Designing a Minibinder for a Seed Plant Glutaredoxin

The target, a glutaredoxin domain-containing protein from Spermatophyta: MGSMFSSPQFSKEQMEAALTKAKQIVSSNPVVVFSKTYCGYCTRVKKLLSQLGATFKVIELDRESDGDEVQAALLEWTKQRTVPNVFIGGEHVGGCDSVLEKHQQGKLLPMLKDAAAIPNNPAKV

The starting binder, a 66-residue miniprotein: QQKLSFEEIKEIMLDKQFEYFKENGLEPSDDTDYALYKMFQRYEEKYDAGNFDFDEFMDEFWEILQ

Predicted complex (target, then binder):
């Protein structure tokens, strides 16, 4: 076991369980933010989503007993190591810079509406 | 009279961090994020108490990034 590929942090069973868990969370929620409580970029993304009136699920990986496994599974699945790691409508959006870029382009709000993450607010209508 | 909230100051600092990391080919790390988190908590307390020293704050910020 001398190669980088042969030095796993987690067993295959741990990785499979973490990946299954991550996929279930993503498929069951309009928006998922994988996060850490001390991450400033995570806070920025959560604040933006709140300001837009979105419903979103937060998984604070630093508070989960299997948080490291889930983060490793997310890296394998999405090729993204970092938090925030954001999914909208089951699709991987990316990190803070990706979410903010979509917002600047006027694409974020339609994505949230298409995922049913934003209720129709009668106060605006 | 104060024009910026401490939350707005934190947003500016995150922008500075992003620009620095991008310019130097760096990625955020748990260690850096945690150190900044603790620093911002301390300085938010000082800011709320009227004891905020901007030069000290900026020096500590750059020490954490560099």
């Amino acid at each position: 076991m001398g190669s980088m590929f042969s030095s796993p942090q987690f067993s295959k069973e741990q990785m499979e369980a973490a990946l299954t868990k991550a996929k279930q969370i993503v498929s069951s929620n309009p928006v998922v933010v994988f996060s850490k409580t001390y991450c400033g970029y995570c806070t920025r993304v959560k604040k933006l989503l709140s300001q837009l009136g979105a419903t979103f699920k937060v998984i604070e990986l630093d508070r989960e007993s299997d948080g490291d496994e889930v983060q490793a599974a997310l890296l394998e699945w999405t090729k993204q190591r970092t938090v925030p790691n954001v999914f909208i409508g089951g699709e991987h959006v990316g990190g803070c810079d990706s979410v903010l870029e979509k917002h600047q382009q006027g694409k974020l709000l339609p994505m949230l509406k298409d995922a049913a993450a934003i209720p129709n607010n009668p106060a605006k209508v | 009279q104060q024009k910026l909230s401490f939350e707005e100051i934190k947003e500016i600092m995150l922008d500075k961090q992003f620009e620095y990391f991008k310019e130097n080919g760096l990625e955020p790390s748990d260690d850096t994020d945690y150190a900044l988190y603790k620093m911002f908590q301390r300085y938010e307390e000082k800011y709320d108490a009227g004891n905020f020293d901007f030069d000290e704050f900026m020096d500590e910020f750059w020490e954490i990034l560099q």

At the start, the binder's first helix lies along the target helix carrying Gly40, Tyr41, Arg44 and Lys47, and also reaches the target's Asp97. Its second helix meets the target's loop residues Lys36 and Tyr38. Every structure and every effect on binding described here comes from computation, not experiment.

Each candidate makes one or more changes to the parent sequence, the best binder so far, and is compared with it.

1. Problem: How does changing glutamate 11 to alanine alter the way the binder is predicted to recognise the target? Solution: Predicted recognition worsens greatly. In the first helix, Glu11 forms a salt bridge and a backbone hydrogen bond with the target's Arg44, whereas alanine holds no lasting contact. The binder's Glu7 also loses the target's Lys47, and new packing by binder residues Phe18 and Asp33 does not compensate. Position 11 appears to need a polar group that reaches the target.

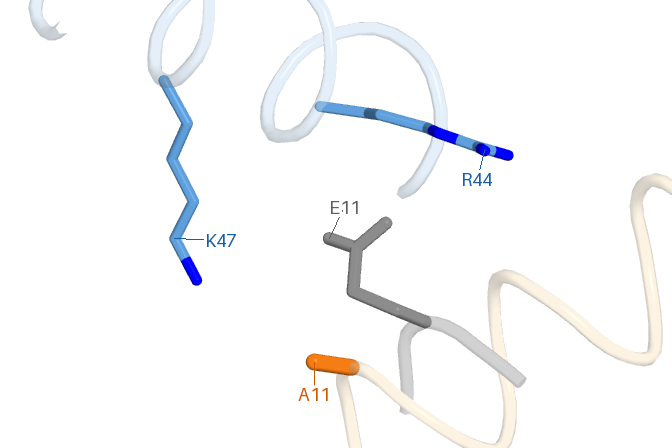
Glutamate 11 to alanine, with the old side chain in gray, the new one in orange and the target's Arg44 and Lys47 in blue. Here and below, any dashes link polar atoms that lie close in one sampled model; the discussion ignores those that don't recur across predictions.

2. Problem: What's the predicted verdict on tyrosine 37 to glutamate? Solution: Unfavourable, with weaker binding expected. Either side chain rests against the target's Tyr38 from the second helix, so the contacts alone do not explain the loss. A charged carboxylate may be a poorer neighbour for that ring than another aromatic.

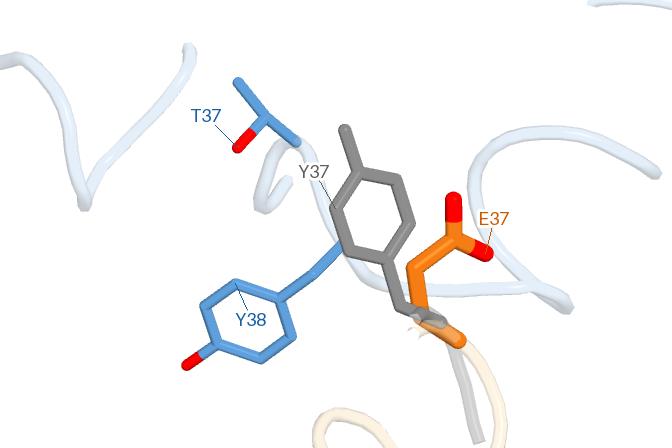
Tyrosine 37 to glutamate, beside the target's Thr37 and Tyr38.

3. Problem: Is the combination of glutamate 11 to aspartate, leucine 14 to glutamine and tyrosine 37 to histidine likely to strengthen binding? Solution: No, it probably weakens it greatly, and no reliable complex emerges. In the parent, Glu11 pairs with the target's Arg44, Leu14 lies against its Gly40, Tyr41 and Arg44, and Tyr37 meets its Tyr38. The loss cannot be assigned to any one change.

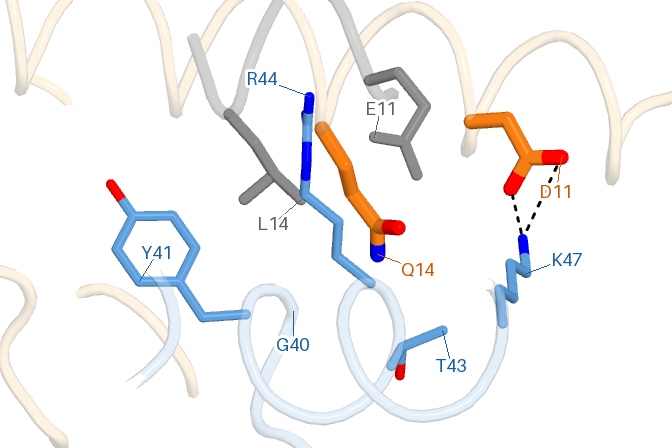
Leucine 14 to glutamine and glutamate 11 to aspartate, near the target's Gly40, Tyr41, Arg44 and Lys47.

4. Problem: How does aspartate 15 to glutamate look for predicted binding? Solution: Very poor; modelled binding deteriorates sharply. The parent's Asp15, in the first helix, forms a salt bridge with the target's Arg44, but with glutamate the binder's placement becomes uncertain. Since the charge is the same, side chain length or geometry presumably matters.

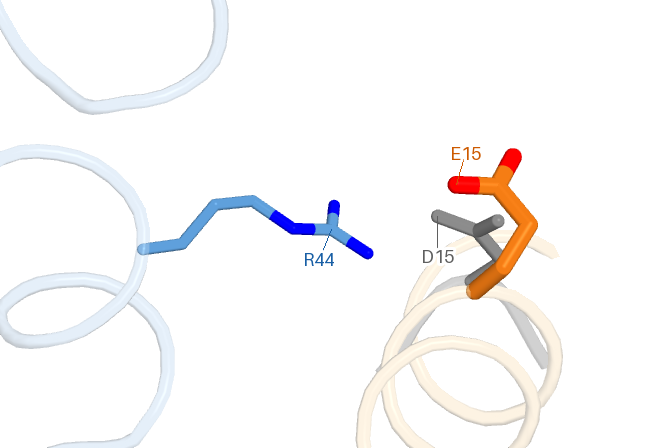
Aspartate 15 to glutamate, beside the target's Arg44.

5. Problem: How would predicted binding shift if the binder took on phenylalanine 18 to methionine, phenylalanine 21 to aspartate and aspartate 33 to serine? Solution: It would probably strengthen. Phe18 touches the target's Asp97 and makes a backbone hydrogen bond with its Tyr41, while flexible Met18 settles among the target's Tyr41, Arg44, Cys96 and Leu100. Phe21 has no lasting contact, but Asp21 hydrogen bonds to Tyr41. Ser33, like the aspartate it replaces, meets the target's Tyr38, and the binder's Leu14 gives up a backbone hydrogen bond to Tyr41. Better packing and the new polar bond may each help, though their shares are unknown. This becomes the parent sequence.

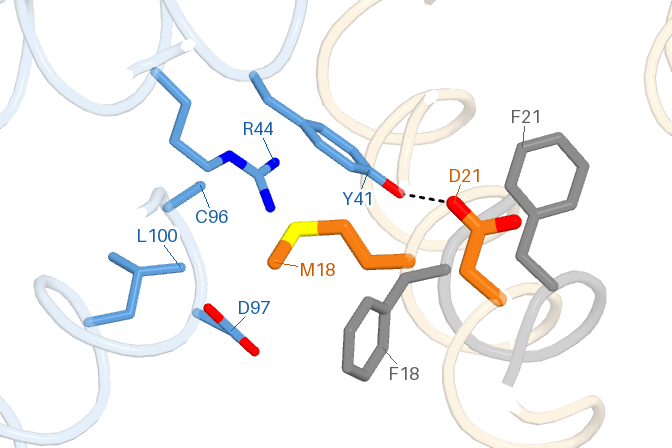
Phenylalanine 18 to methionine and phenylalanine 21 to aspartate, with the target's Tyr41, Arg44, Cys96, Asp97 and Leu100.

6. Problem: If the binder carried serine 5 to threonine, glutamine 17 to arginine and glutamate 56 to alanine, would its predicted binding get stronger? Solution: Yes, it is expected to. Position 5, in a loop, and position 56, in the third helix, stay clear of the target. Arg17 leans on the target's Tyr41 as Gln17 does, and its positive charge could suit an aromatic ring. Elsewhere, the binder's Asp30 gains a hydrogen bond to the target's Gln71, while Met18 leaves the target's Arg44. No single change can take the credit, and all three enter the parent sequence.

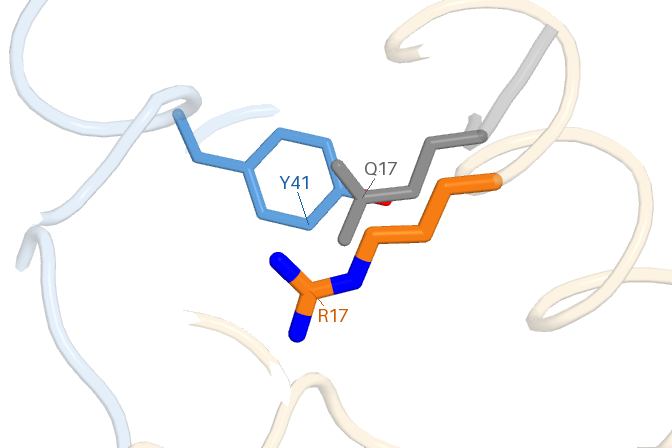
Glutamine 17 to arginine, beside the target's Tyr41.

7. Problem: How do glutamate 11 to alanine, arginine 17 to tyrosine and tyrosine 34 to glutamine alter predicted recognition? Solution: It worsens greatly in the model. Tyr17 and Gln34 keep their places against the target's Tyr41 and Tyr38, but Ala11 again lets go of its Arg44. The binder's Leu14 and Met18 lose contacts too. Candidate 1 makes the alanine a likely contributor without clearing the other changes.

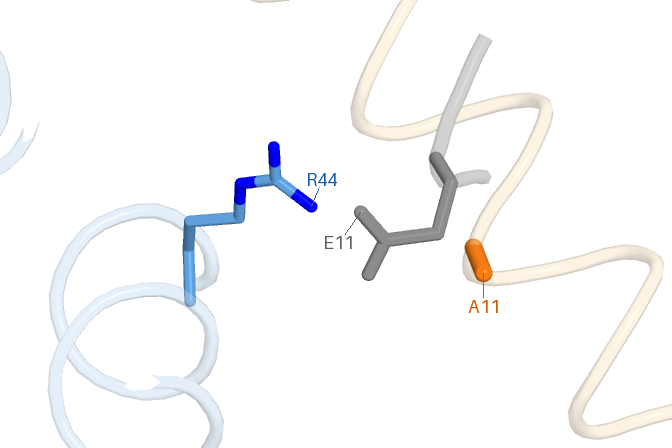
Glutamate 11 to alanine, beside the target's Arg44.

8. Problem: What's the predicted verdict on methionine 18 to leucine, aspartate 21 to arginine and tyrosine 37 to phenylalanine? Solution: Strongly unfavourable, with much weaker binding expected and no dependable docked structure. The parent's Met18 touches the target's Tyr41 and Leu100, Asp21 hydrogen bonds to Tyr41, and Tyr37 meets the target's Tyr38. Branching at 18, reversed charge at 21 or the missing hydroxyl at 37 could be responsible.

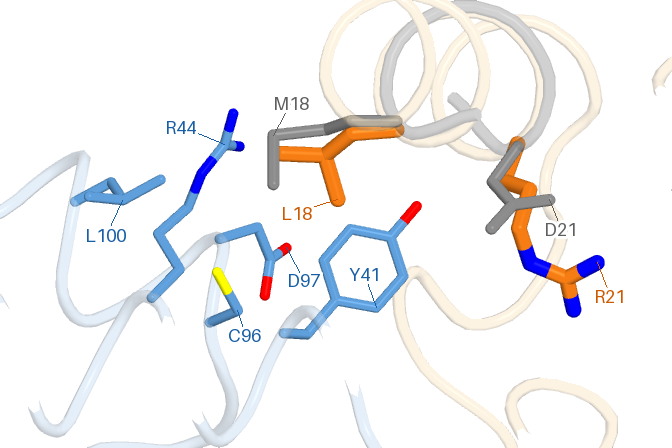
Methionine 18 to leucine and aspartate 21 to arginine, near the target's Tyr41, Arg44 and Leu100.

9. Problem: Are aspartate 30 to glutamine, serine 33 to glutamine and tyrosine 34 to aspartate together likely to strengthen binding? Solution: No, they probably weaken it severely, leaving the binder's position unresolved. All three sit in the second helix. In the parent, Asp30 forms a salt bridge with the target's Lys36 and a hydrogen bond with its Gln71, Ser33 fits against its Tyr38 and Cys39, and Tyr34 adjoins Tyr38. Lost charge, added bulk and a lost ring are all possible causes.

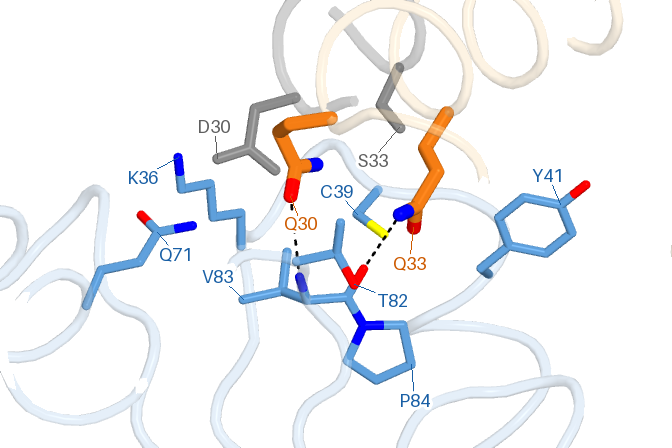
Aspartate 30 to glutamine and serine 33 to glutamine, near the target's Lys36, Cys39 and Gln71.

10. Problem: How does aspartate 30 to arginine look for predicted binding? Solution: Very poor; computed binding falls steeply, and no trustworthy complex forms. Arginine puts a long, positive side chain where an acid pairs with the target's Lys36 and accepts a hydrogen bond from its Gln71. Repulsion and crowding are plausible explanations.

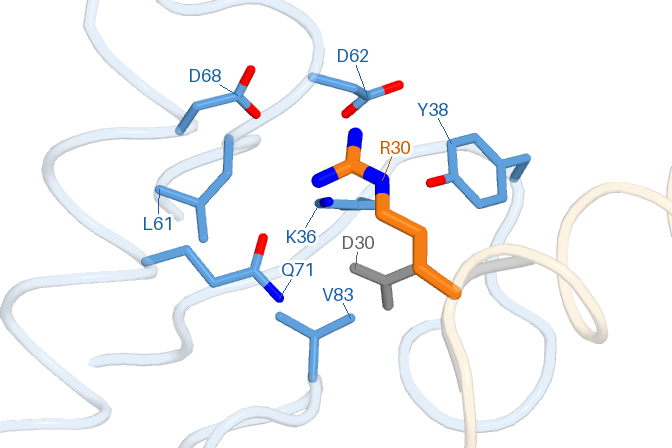
Aspartate 30 to arginine, overlaid on the parent's pose, near the target's Lys36, Tyr38 and Gln71.

11. Problem: How would predicted binding shift with leucine 14 to aspartate, glutamate 27 to serine and proline 28 to tryptophan? Solution: It would likely weaken a great deal, with no convincing placement on the target. The parent's Leu14 covers the target's Gly40, Tyr41 and Arg44. In the binder's connecting loop, Glu27 and Pro28 touch the target's Thr82, and Pro28 also reaches Tyr41. Both helix and loop are altered, so the cause remains open.

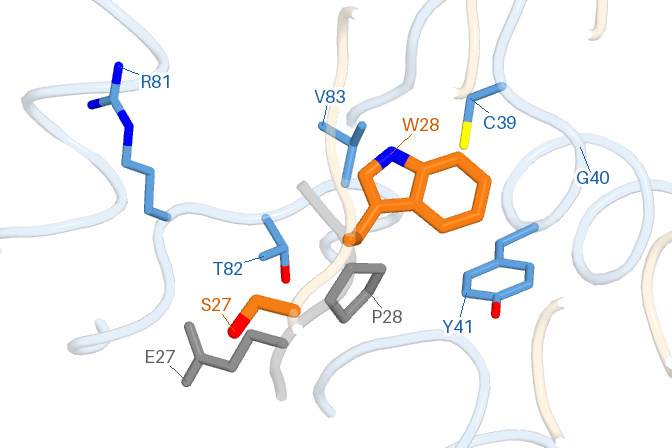
Proline 28 to tryptophan and glutamate 27 to serine, near the target's Tyr41, Arg81 and Thr82.

12. Problem: If the binder carried leucine 14 to phenylalanine, arginine 17 to glutamine and glutamate 27 to lysine, would predicted binding get stronger? Solution: No, it is expected to weaken sharply instead. Phe14 keeps only the target's Gly40 from leucine's contacts, Gln17 stays against its Tyr41, and Lys27 trades its Thr82 for a salt bridge with its Asp97. The binder's Glu11 and Met18 lose their backbone hydrogen bonds, and Ser33 leaves the target's Cys39. These scattered losses suggest a shifted fit that the new salt bridge cannot offset.

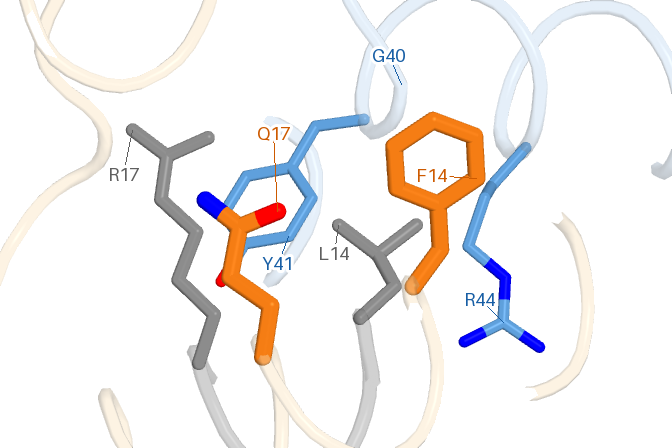
Leucine 14 to phenylalanine and arginine 17 to glutamine, with the target's Gly40, Tyr41 and Arg44.

13. Problem: How does aspartate 15 to proline alter predicted recognition? Solution: It worsens greatly in the model. Proline still touches the target's Arg44 but cannot form aspartate's salt bridge. The binder's Glu11 also loses its bonds to Arg44, and Met18 its backbone hydrogen bond to the target's Tyr41. Proline lacks the amide hydrogen a helix needs, so distortion may compound the loss of the short acid.

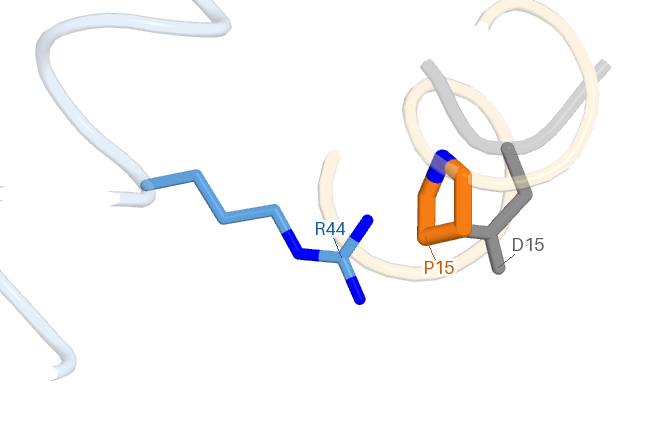
Aspartate 15 to proline, beside the target's Arg44.

14. Problem: What's the predicted verdict on aspartate 15 to asparagine, methionine 18 to arginine and aspartate 30 to glutamate? Solution: Strongly unfavourable, with much weaker binding expected. Asn15 replaces the salt bridge to the target's Arg44 with a hydrogen bond. Arg18 keeps the target's Tyr41 and pairs with its Asp97, but leaves Leu100 and brings positive charge close to Arg44. Glu30 preserves aspartate's contacts, while the binder's Pro28 and Ser33 lose the target's Thr82 and Cys39. Poorer charge matching around Arg44 is a reasonable but untested explanation.

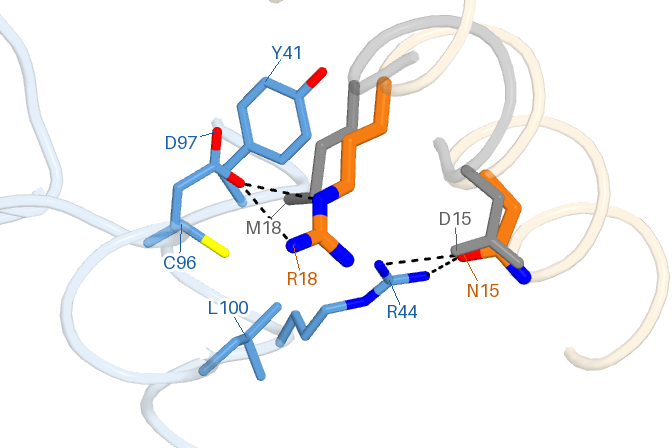
Methionine 18 to arginine and aspartate 15 to asparagine, with the target's Tyr41, Arg44, Asp97 and Leu100.

15. Problem: Is proline 28 to tryptophan alone likely to strengthen binding? Solution: No, it probably weakens it greatly. Tryptophan adds the target's Cys39 and Val83 to proline's partners, Tyr41 and Thr82, and the binder's Glu27 gains a salt bridge with the target's Arg81. However, the binder's Met18 loses Leu100 and its Ser33 loses Cys39. The large ring may displace its neighbours, or the loop may need proline's rigidity. More contacts need not mean a better fit.

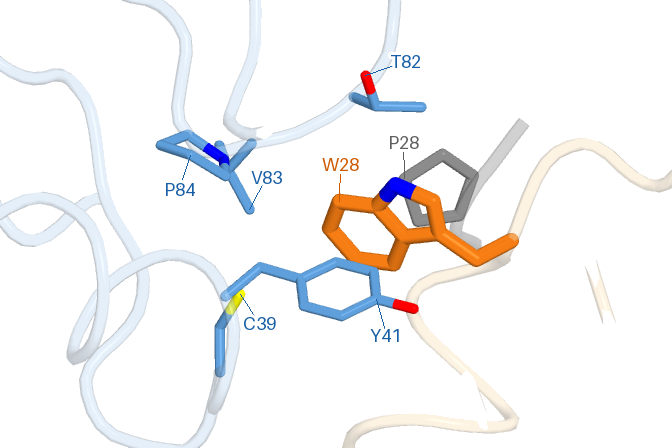
Proline 28 to tryptophan, with the target's Cys39, Tyr41, Thr82 and Val83.

16. Problem: How does arginine 17 to methionine look for predicted binding? Solution: Poor; modelled binding deteriorates. Methionine still lies against the target's Tyr41, though the binder's Leu14 slips from the target's Arg44. This isolated change suggests that arginine supplies more than a long chain, perhaps an attraction between its cation and the ring.

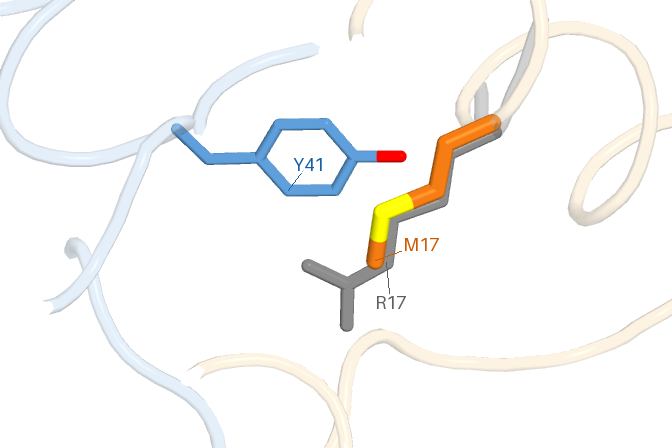
Arginine 17 to methionine, beside the target's Tyr41.

17. Problem: How would predicted binding shift with glutamate 11 to glutamine? Solution: It would likely weaken. The neutral amide keeps hydrogen bonding to the target's Arg44 but gives up the salt bridge. The binder's Leu14, Met18 and Asp21 also lose contacts with the target's Arg44, Leu100 and Tyr41, respectively. The penalty is smaller than alanine's on the starting sequence, suggesting that hydrogen bonding and charge each contribute.

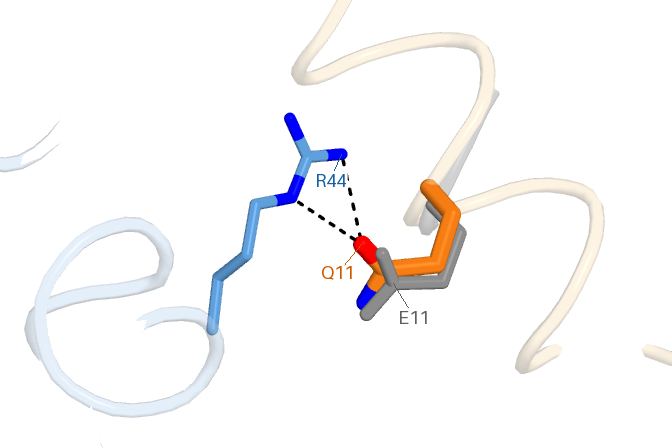
Glutamate 11 to glutamine, beside the target's Arg44.

18. Problem: If the binder carried leucine 14 to glutamine alone, would predicted binding get stronger? Solution: Yes, it is expected to. Yet glutamine touches only the target's Gly40, giving up Tyr41 and Arg44. The binder's Glu11 moves its salt bridge from the target's Arg44 to Lys47, and Met18 loses Leu100 and its backbone hydrogen bond to Tyr41. The contacts do not readily explain the gain. This change also appears in candidate 3, whose loss therefore probably reflects its other changes or its different parent. Gln14 enters the parent sequence.

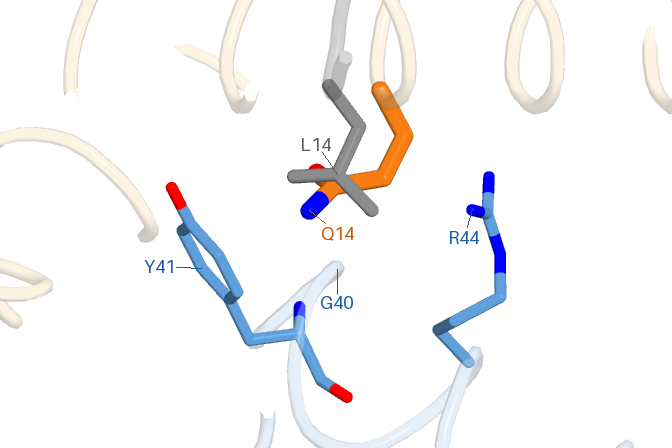
Leucine 14 to glutamine, with the target's Gly40, Tyr41 and Arg44.

19. Problem: How do glutamine 14 to phenylalanine, aspartate 21 to glutamate and aspartate 30 to leucine alter predicted recognition? Solution: It worsens greatly, and the model finds no secure arrangement. A bulky ring replaces the glutamine over the target's Gly40, the acid bonded to its Tyr41 lengthens, and leucine can offer neither a salt bridge to its Lys36 nor a side chain hydrogen bond to its Gln71. Any of these could contribute.

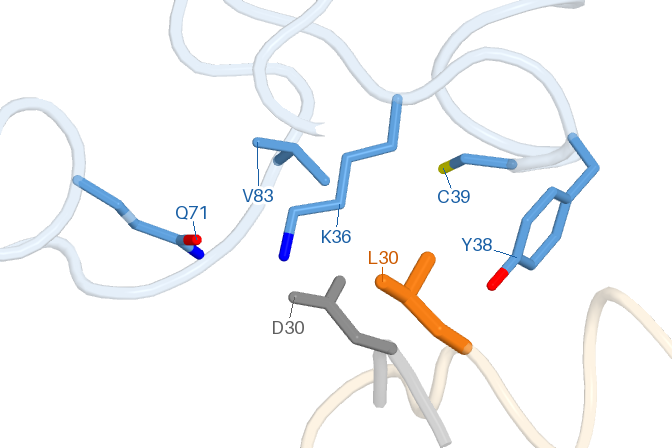
Aspartate 30 to leucine, near the target's Lys36, Tyr38 and Gln71.

The best design overall is candidate 18, which also carries the changes from candidates 5 and 6. It is predicted to bind far better than the starting binder, through a confidently modelled interface.

Its sequence: QQKLTFEEIKEIMQDKRMEYDKENGLEPSDDTSYALYKMFQRYEEKYDAGNFDFDAFMDEFWEILQ

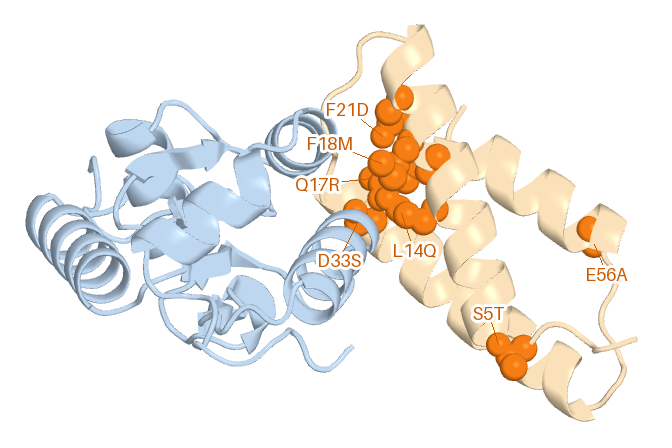
The whole final complex, with the target in pale blue, the binder in pale orange and side chains that differ from the start as orange spheres.

What does this target want from a binder? The predictions favour acids facing its basic residues: Glu11 and Asp15 by the target's Arg44 and Lys47, and Asp30 by its Lys36 and Gln71. At position 15, even the longer acid fares badly.

Around the target's Tyr41, they favour the binder's Arg17, a flexible Met18 and a hydrogen bonding Asp21, although the last two are supported only as part of a group. Over the target's Gly40, glutamine is preferred to leucine at position 14. The binder's loop does better with compact Pro28 against the target's Tyr41 and Thr82. Its second helix meets the target's Tyr38 with a small Ser33 and aromatic Tyr34 and Tyr37, of which only Tyr37 is tested alone.

The predictions disfavour removing the charge at binder position 11, reversing it at 30, and placing proline at 15, methionine at 17, tryptophan at 28 or glutamate at 37. They also warn against judging a change by its new contacts without checking what the rest of the interface gives up.